The target was a DUF2116 family Zn-ribbon domain-containing protein from Campylobacterota.

Target sequence: MSNCPYCGKKIPMNKAFCSKSCKENYFQMVAIQIPQPFLKRIFIFCTLEQREIEIENFAKRHGWEHELVKKKINDYAIKFGYEE

Starting antibody Fv, with heavy (HC) and light (LC) chains each numbered sequentially: VH: EVKLHQSGAELVNPGASVKISCKAPGYIFKKTFMEWVKQRPGHGLEWIGEILPSRGLTNYNEKFKDKATFTADTSSNTAYMQLSSLTSDDSAVYYCAKIEDGYWGQGTTVTVSS VL: DIELTQSPSSMYASLGERVTITCKASQDIGSYVNWFQQKPGKSPKTLIYHADDLEDGVPSRFSGSGSGQDYSLIISSLEFEDMGIYYCLQYFNYLQTFGGGTKLELK

The two are predicted to dock like this:
């Protein structure tokens, strides 16, 4: 068994993704670029309300899906230790 | 005039450890990251990593992850970098910097005897 | 890793000349670039942050420009005290990296 790269669900070793939707979302999310200074600002210096506004504006500015941007940011927050 | 003050030069044996200190003005110490930079003769500048003193949040260049350890003491406005298991490749000038604020320490020369 | 390629690696210039030093990134770095000057035997000194923002106390003859992958440090009229090595630094991604440096010599 392996894990779906997008949703984390367990899948057979001969599959790359659990669904077409997860595959499409994964590749869209991979294309999203999050600058380290942006992550630092929204997690260290913004309130929760300010952070949500900043994420929404960032996604709109780049033409990226808001939910995919938010997922990537949350994954980075855990990876880099910004999450409490 | 130097805004960040580092501890003095070190001459150390291979395999030993050294701890470099970097004191900053209190009004900026906790607010921004403290960066650590290595410079060997003929090798330019190399980013080791950083610490945010208010949270103890550290980011390390993977190359230095097992070599350097950052700490900070907010009561004394002093950041520290410990270098462990020293070899001749660790002989260098080490800088602390608050790059976002434009401050650099004067440098600390570490010489690992052969 | 994001590589920064500085050009030239060294150069000679006369007092009063306009000097341009370039820094090319291996990818778009969103203007997250700083410039430093290092004189012999001294620590680096920040000149420019965020591609084009002049640090307080730095002479106005220094300026920065660029976007995307291509950035420049410009000295409008070279002074004797400007001799030294100039470095760019990117801080777009987790691993910050310096350019290889540009040695600026007078004459």
């Amino acid at each position: 068994m392996s894990n779906c790269p997008y949703c984390g669900k367990k899948i057979p070793m001969n599959k790359a993704f659990c669904s077409k939707s997860c595959k499409e979302n994964y590749f869209q999310m991979v294309a999203i670029q999050i600058p380290q200074p942006f992550l630092k600002r929204i997690f260290i210096f913004c309130t929760l309300e300010q952070r949500e506004i900043e994420i929404e504006n960032f996604a709109k500015r780049h033409g990226w899906e808001h939910e995919l941007v938010k997922k990537k940011i949350n994954d980075y927050a855990i990876k880099f230790g910004y999450e409490e | 005039e130097v805004k960040l003050h580092q501890s003095g030069a070190e001459l150390v044996n291979p395999g030993a450890s050294v701890k470099i200190s970097c004191k900053a003005p209190g009004y900026i110490f906790k607010k921004t990251f403290m960066e650590w930079v290595k410079q060997r003769p003929g090798h330019g500048l190399e980013w080791i990593g950083e610490i945010l003193p208010s949270r103890g949040l550290t980011n390390y260049n993977e190359k230095f992850k097992d070599k350097a350890t950052f700490t900070a003491d907010t009561s004394s406005n002093t950041a520290y970098m410990q270098l462990s298991s020293l070899t001749s490749d660790d002989s260098a000038v080490y800088y602390c910097a608050k790059i976002e604020d434009g401050y650099w320490g004067q440098g600390t020369t570490v010489t690992v005897s052969s | 890793d994001i590589e920064l390629t500085q050009s030239p690696s060294s150069m000679y210039a006369s007092l009063g000349e306009r000097v341009t030093i370039t820094c090319k990134a291996s990818q778009d770095i969103g203007s997250y670039v700083n410039w430093f000057q290092q004189k012999p035997g001294k620590s680096p000194k920040t000149l420019i942050y965020h591609a084009d923002d002049l640090e307080d106390g730095v002479p106005s003859r220094f300026s920065g420009s660029g976007s995307g992958q291509d950035y420049s440090l410009i000295i409008s009229s070279l002074e004797f005290e400007d001799m030294g090595i100039y470095y760019c630094l990117q801080y777009f991604n987790y691993l910050q990296t310096f350019g290889g440096g540009t040695k600026l010599e007078l004459k």

All structures and binding effects described here were computed rather than measured.

The first round combined HC F33I and LC Y91F. HC Phe33 had rested against target Lys40 and Ile44, and LC Tyr91 against target Pro37. The pair merited attention because it was predicted to impair binding severely. The variant could not be placed reliably, but isoleucine may have matched the target's aliphatic surface less well than a flat ring.

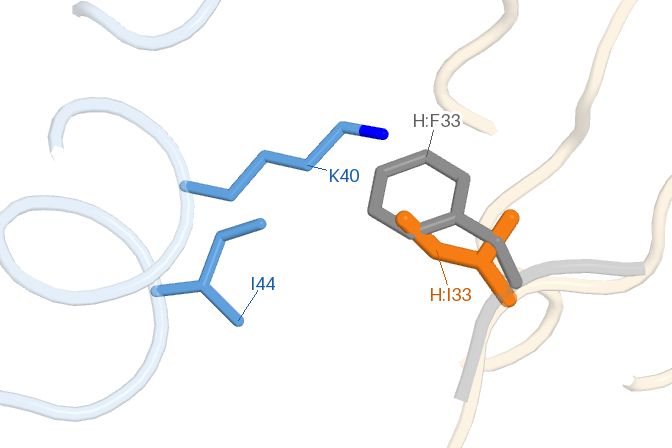
HC F33I overlaid on the earlier pose near target Lys40 and Ile44, with the old side chain gray, the new orange and the target blue. In every panel, a dashed line is a polar contact in that particular model; the text counts only contacts that most of the models share.

Round two introduced HC L52P, LC Y32F and LC F92Y, at positions contacting target Ile44, Pro35/Pro37 and Gln33/Pro35, respectively. Versus the best design so far, still the original, this was probably a much weaker binder, as modelled. Its pose was uncertain; proline may have distorted CDR-H2.

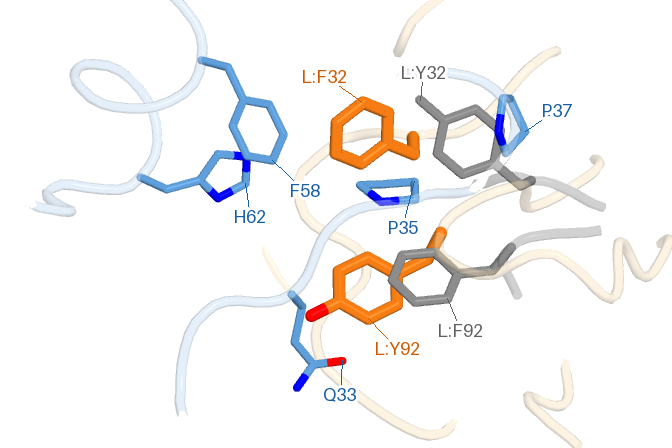
LC F92Y and Y32F near target Gln33, Pro35 and Pro37.

Round three paired LC F92Y with HC E50D, shortening a glutamate that formed a salt bridge with target Lys40. Applied to the best design so far, they strongly disfavored predicted binding. No dependable structure emerged, though aspartate might have fallen short of the lysine.

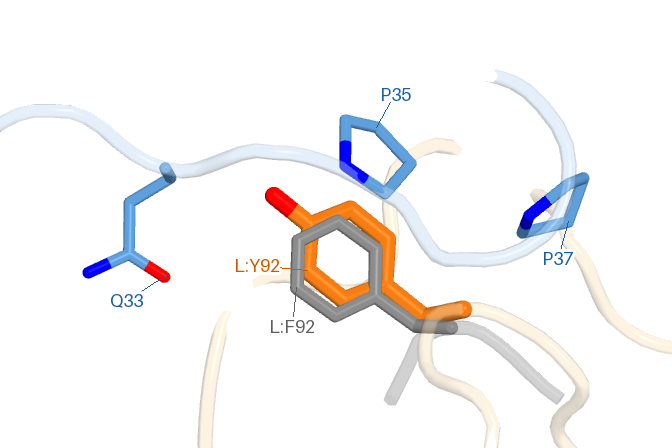
LC F92Y overlaid on the earlier pose, with target Gln33, Pro35 and Pro37.

In round four, HC L52G removed a side chain lying against target Ile44, and LC Y32L replaced the ring against target Pro35 and Pro37. The combination was notable for greatly impairing computed binding. New contacts were unresolved, but aromatic rings stack well on prolines, and leucine was plausibly a poor substitute.

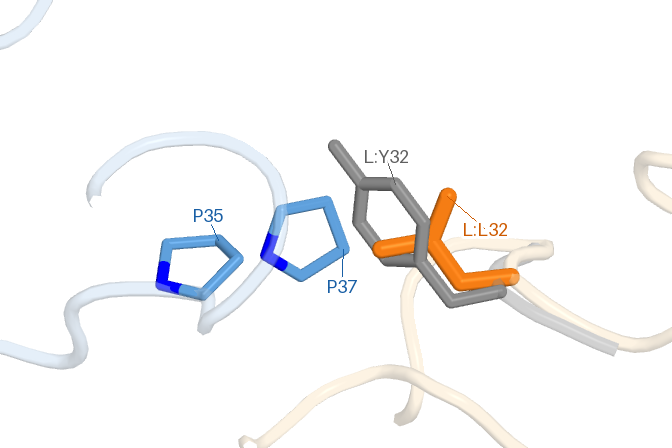
LC Y32L overlaid on the earlier pose, with target Pro35 and Pro37.

Round five made LC D53N, Y91D and N93G. LC Asp53 had no stable partner, LC Tyr91 met target Pro37, and LC Asn93 grazed target Gln36. Against the best design so far, the variant was expected to bind far more weakly. Its placement was unclear; a charge beside the nonpolar proline may have been costly.

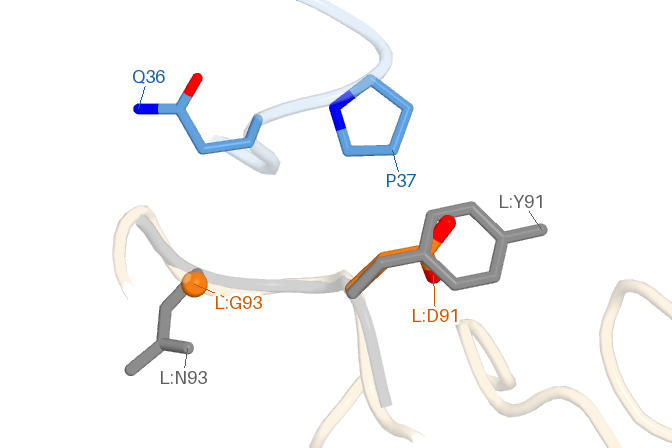
LC Y91D and N93G near target Gln36 and Pro37.

Round six tested HC F29L and LC V33I, both at positions without persistent target contact. Added to the best design so far, they were roughly neutral for predicted binding and were not kept. Neither new residue engaged the target, which probably explained the tolerance.

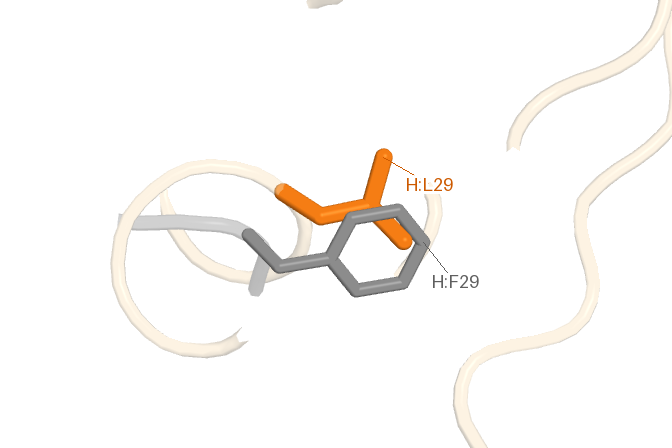
HC F29L, with no target residue close enough to draw.

Round seven brought HC F33L and LC Y32V, replacing the rings against target Lys40/Ile44 and Pro35/Pro37. The pair was of interest because it sharply impaired modelled binding. No trustworthy pose remained, perhaps because smaller aliphatic groups covered both patches poorly.

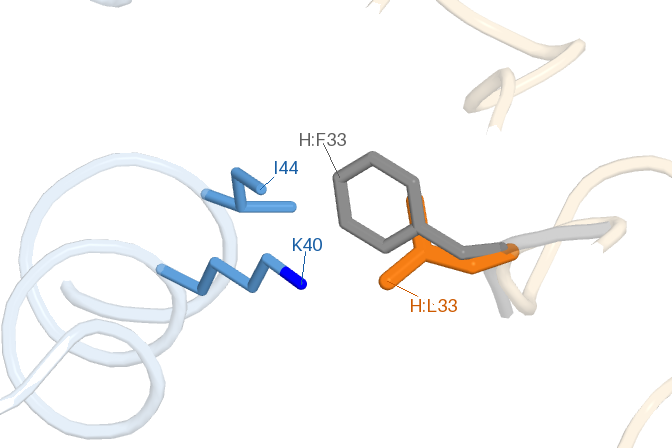
HC F33L overlaid on the earlier pose, with target Lys40 and Ile44.

Round eight combined HC K31P, HC R55G and LC F92L. HC Lys31 had brushed target Phe45, while HC Arg55 hydrogen-bonded to the backbone of target Phe43 and leaned on Ile44. LC Phe92, besides its packing, shared a backbone hydrogen bond with target Gln36. Compared with the best design so far, the variant was predicted to be a much weaker binder. Its contacts were indeterminate, although glycine could not have supplied arginine's side-chain interactions.

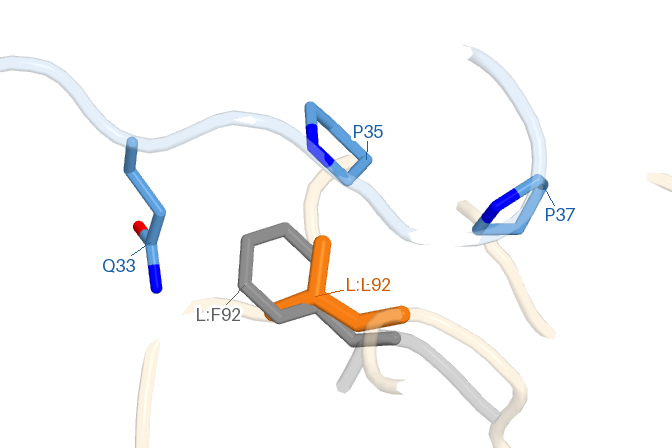
LC F92L near target Gln33, Pro35 and Pro37.

Round nine joined HC F33M, beside target Lys40 and Ile44, to HC L57F, where leucine lay against target Gly81 and Tyr82. Applied to the best design so far, they disfavored computed binding, though less drastically than the earlier losses. The geometry was uncertain, but flexible methionine may have partly replaced the ring.

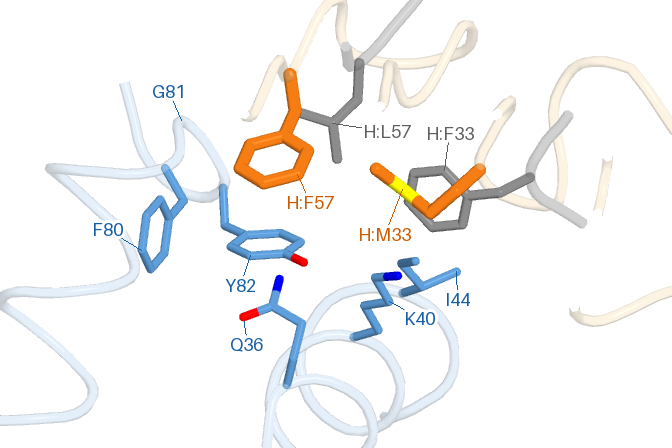
HC L57F and F33M near target Lys40, Ile44, Gly81 and Tyr82.

In round ten, HC F33V and LC F92L replaced the phenylalanines against target Lys40/Ile44 and Gln33/Pro35. They deserved notice because predicted binding fell steeply. With no reliable complex, lost aromatic surface was only a plausible cause.

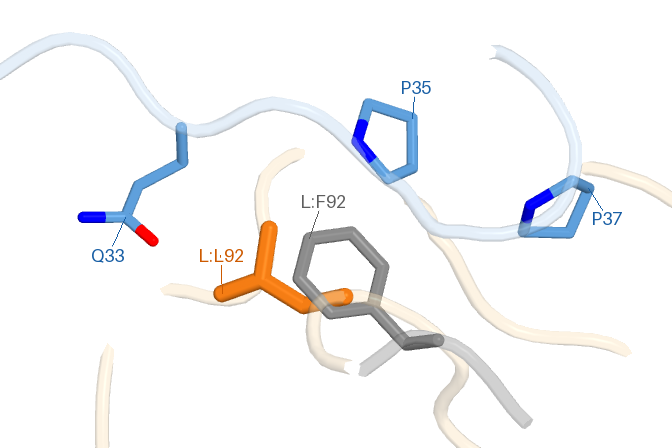
LC F92L beside target Gln33, Pro35 and Pro37.

Round eleven introduced HC E50K, LC Y32A and LC Y91I, altering the partner of target Lys40 and both tyrosines around target Pro37. Relative to the best design so far, the modelled variant was probably a far weaker binder. Its pose was unsettled, but the charge reversal likely turned attraction into repulsion.

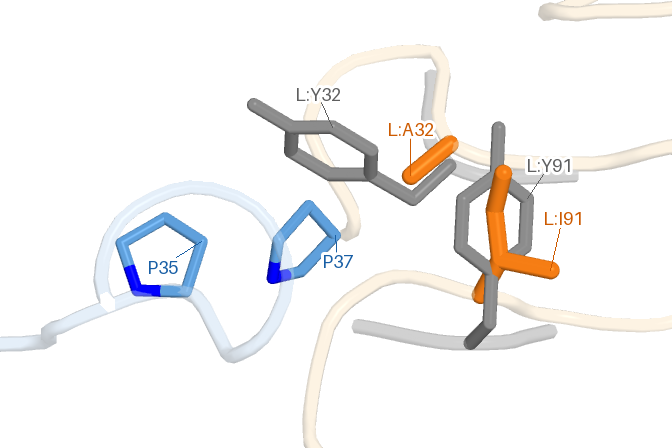
LC Y32A and Y91I overlaid on the earlier pose, with target Pro35 and Pro37.

Round twelve made HC F33W, HC N59F and LC Y32H. This changed the rings against target Lys40/Ile44 and Pro35/Pro37, plus an asparagine that skimmed target Lys40, Phe80 and Tyr82. In the best design so far, these mutations heavily disfavored predicted binding. Contacts could not be assigned; the bulkier HC residues may have crowded the salt bridge.

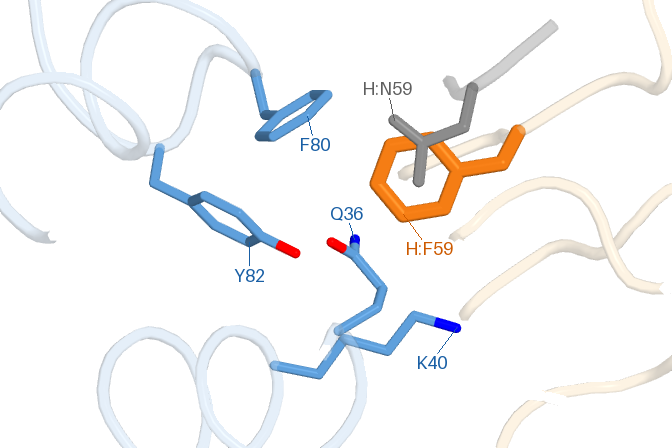
HC N59F near target Gln36, Lys40, Phe80 and Tyr82.

Round thirteen enlarged both aromatics touching target Pro35, through LC Y32W and F92Y. The pair was instructive because it severely impaired computed binding. No convincing pose was found, and the loss suggested that this patch needed a particular shape as well as aromaticity.

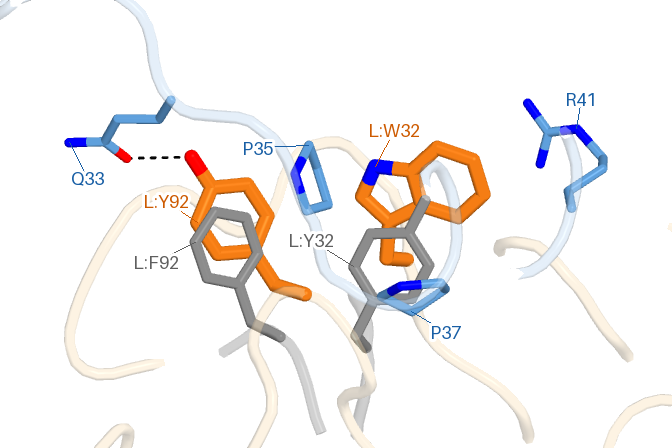
LC F92Y and Y32W near target Gln33, Pro35, Pro37 and Arg41.

Round fourteen tested LC F92E and Y94R, where rings had met target Gln33/Pro35 and Gln36/Phe80. Versus the best design so far, the variant was expected to bind much more weakly. It could not be positioned with confidence, possibly because burying charges against uncharged partners is expensive.

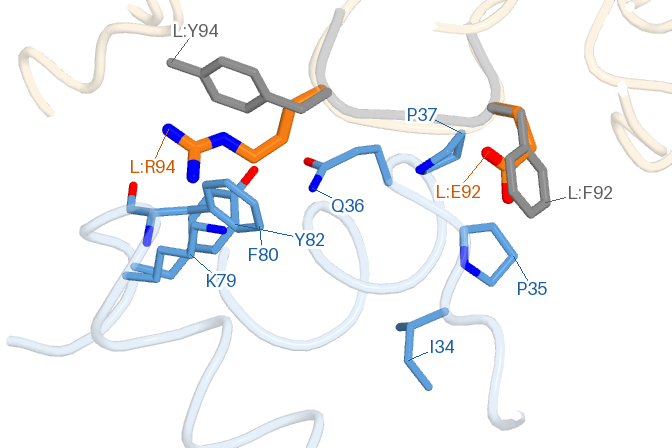
LC F92E and Y94R overlaid on the earlier pose, with target Pro35, Gln36 and Phe80.

Round fifteen made LC Y91V and N93D, changing the tyrosine on target Pro37 and the asparagine grazing target Gln36. Applied to the best design so far, they disfavored predicted binding. LC Val91 only brushed target Gln36 and Pro37, and LC Asp93 stayed marginal at Gln36. Reduced packing or the added charge could have been responsible.

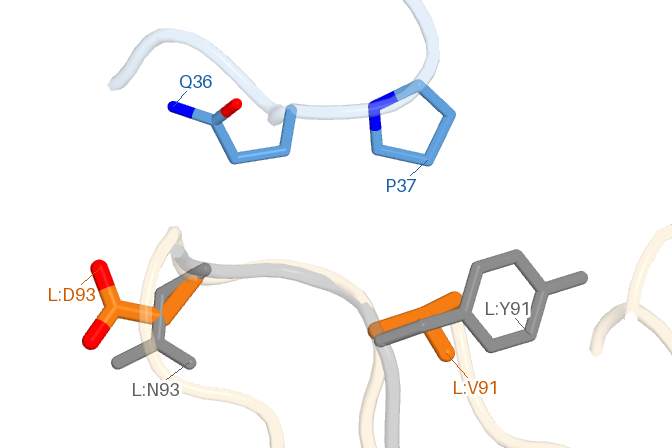
LC Y91V and N93D near target Gln36 and Pro37.

Round sixteen combined LC G30E, at a glycine without lasting contact, with LC N93G, at the fringe of target Gln36. The pair merited attention because it improved predicted binding, and both were carried forward. LC Glu30 hydrogen-bonded to target His62, while LC Gly93 still just grazed Gln36. A carboxylate reaching a new partner was the likelier explanation, although neither mutation was tested alone.

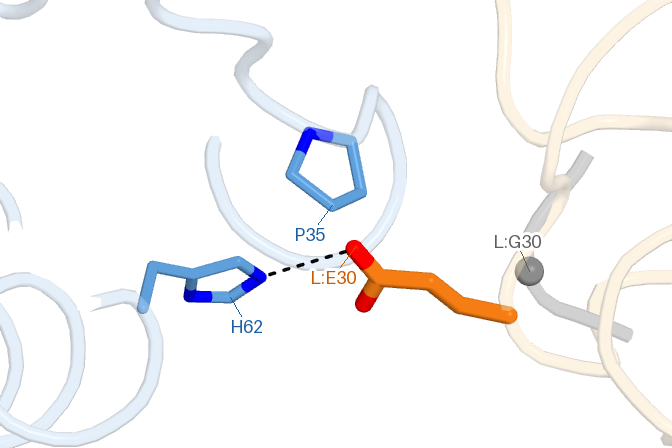
LC G30E near target Pro35 and His62.

Round seventeen added LC Y91N, Y94Q and L95P. The tyrosines had lain against target Pro37 and Gln36/Phe80, whereas the leucine had no consistent partner. Versus the best design so far, this variant was predicted to be the stronger binder, and all three were retained. LC Asn91 lightly touched target Gln36 and Pro37, LC Gln94 preserved the packing on target Gln36 and Phe80, and LC Pro95 remained unengaged. LC Glu30 now also nestled against target His62. The mutated residues' contacts did not explain the gain, though proline may have stabilized a suitable CDR-L3 conformation.

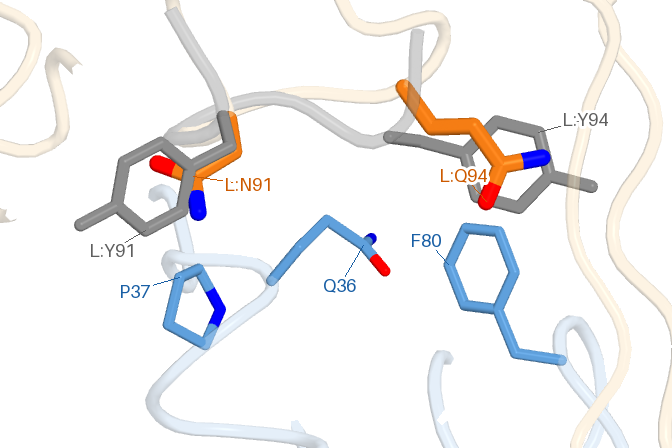
LC Y94Q and Y91N near target Gln36, Pro37 and Phe80.

Round eighteen introduced HC K31Y, HC L57W and LC Y32W. The lysine had skimmed target Ile44 and Phe45, the leucine met target Gly81 and Tyr82, and the tyrosine covered target Pro35 and Pro37. Added to the best design so far, they strongly disfavored computed binding and were dropped. The pose became unreliable, perhaps because the larger rings did not fit.

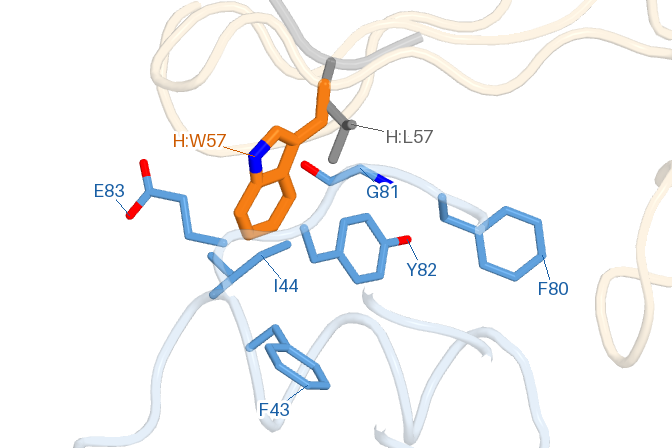
HC L57W near target Phe43, Ile44, Gly81 and Tyr82.

The overall best design came from round seventeen and carried LC G30E, Y91N, N93G, Y94Q and L95P. It was predicted to bind far better than the starting antibody, with moderate confidence in its interface.

Final sequences: VH: EVKLHQSGAELVNPGASVKISCKAPGYIFKKTFMEWVKQRPGHGLEWIGEILPSRGLTNYNEKFKDKATFTADTSSNTAYMQLSSLTSDDSAVYYCAKIEDGYWGQGTTVTVSS VL: DIELTQSPSSMYASLGERVTITCKASQDIESYVNWFQQKPGKSPKTLIYHADDLEDGVPSRFSGSGSGQDYSLIISSLEFEDMGIYYCLQNFGQPQTFGGGTKLELK

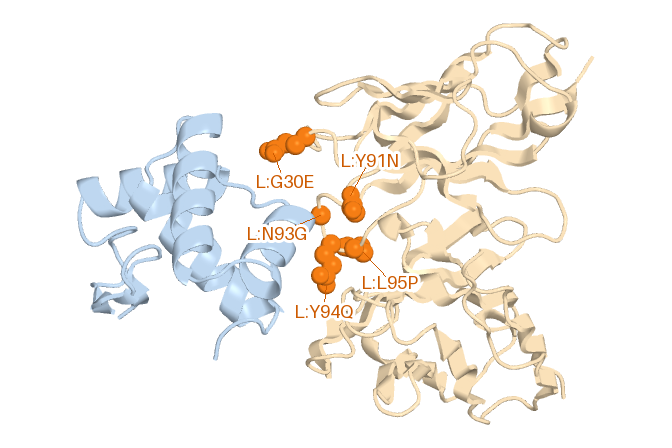
The final complex, with the target pale blue, the binder pale orange and the mutated side chains as orange spheres.

For this target, the predictions favored an unchanged heavy chain: aromatic HC Phe33 on target Lys40 and Ile44, acidic HC Glu50 paired with that lysine, HC Arg55 bonded to the backbone of target Phe43, and hydrophobic HC Leu52 and Leu57 against target Ile44 and Gly81/Tyr82. They also favored keeping the rings of LC Tyr32 and Phe92 along the target's Gln33 to Pro37 stretch. Polar residues completed the interface, with LC Gln27 hydrogen-bonded to target Gln33, LC Glu30 to target His62, and LC Gln94 lying on target Gln36 and Phe80. The tyrosines at LC 91 and 94 were replaceable, at least alongside LC Pro95.

The predictions argued against replacing HC Phe33, LC Tyr32 or LC Phe92, even with other aromatics, against shortening or reversing the salt bridge, and against adding charge in CDR-L3. Because every round changed several residues, these preferences remained inferences from combinations.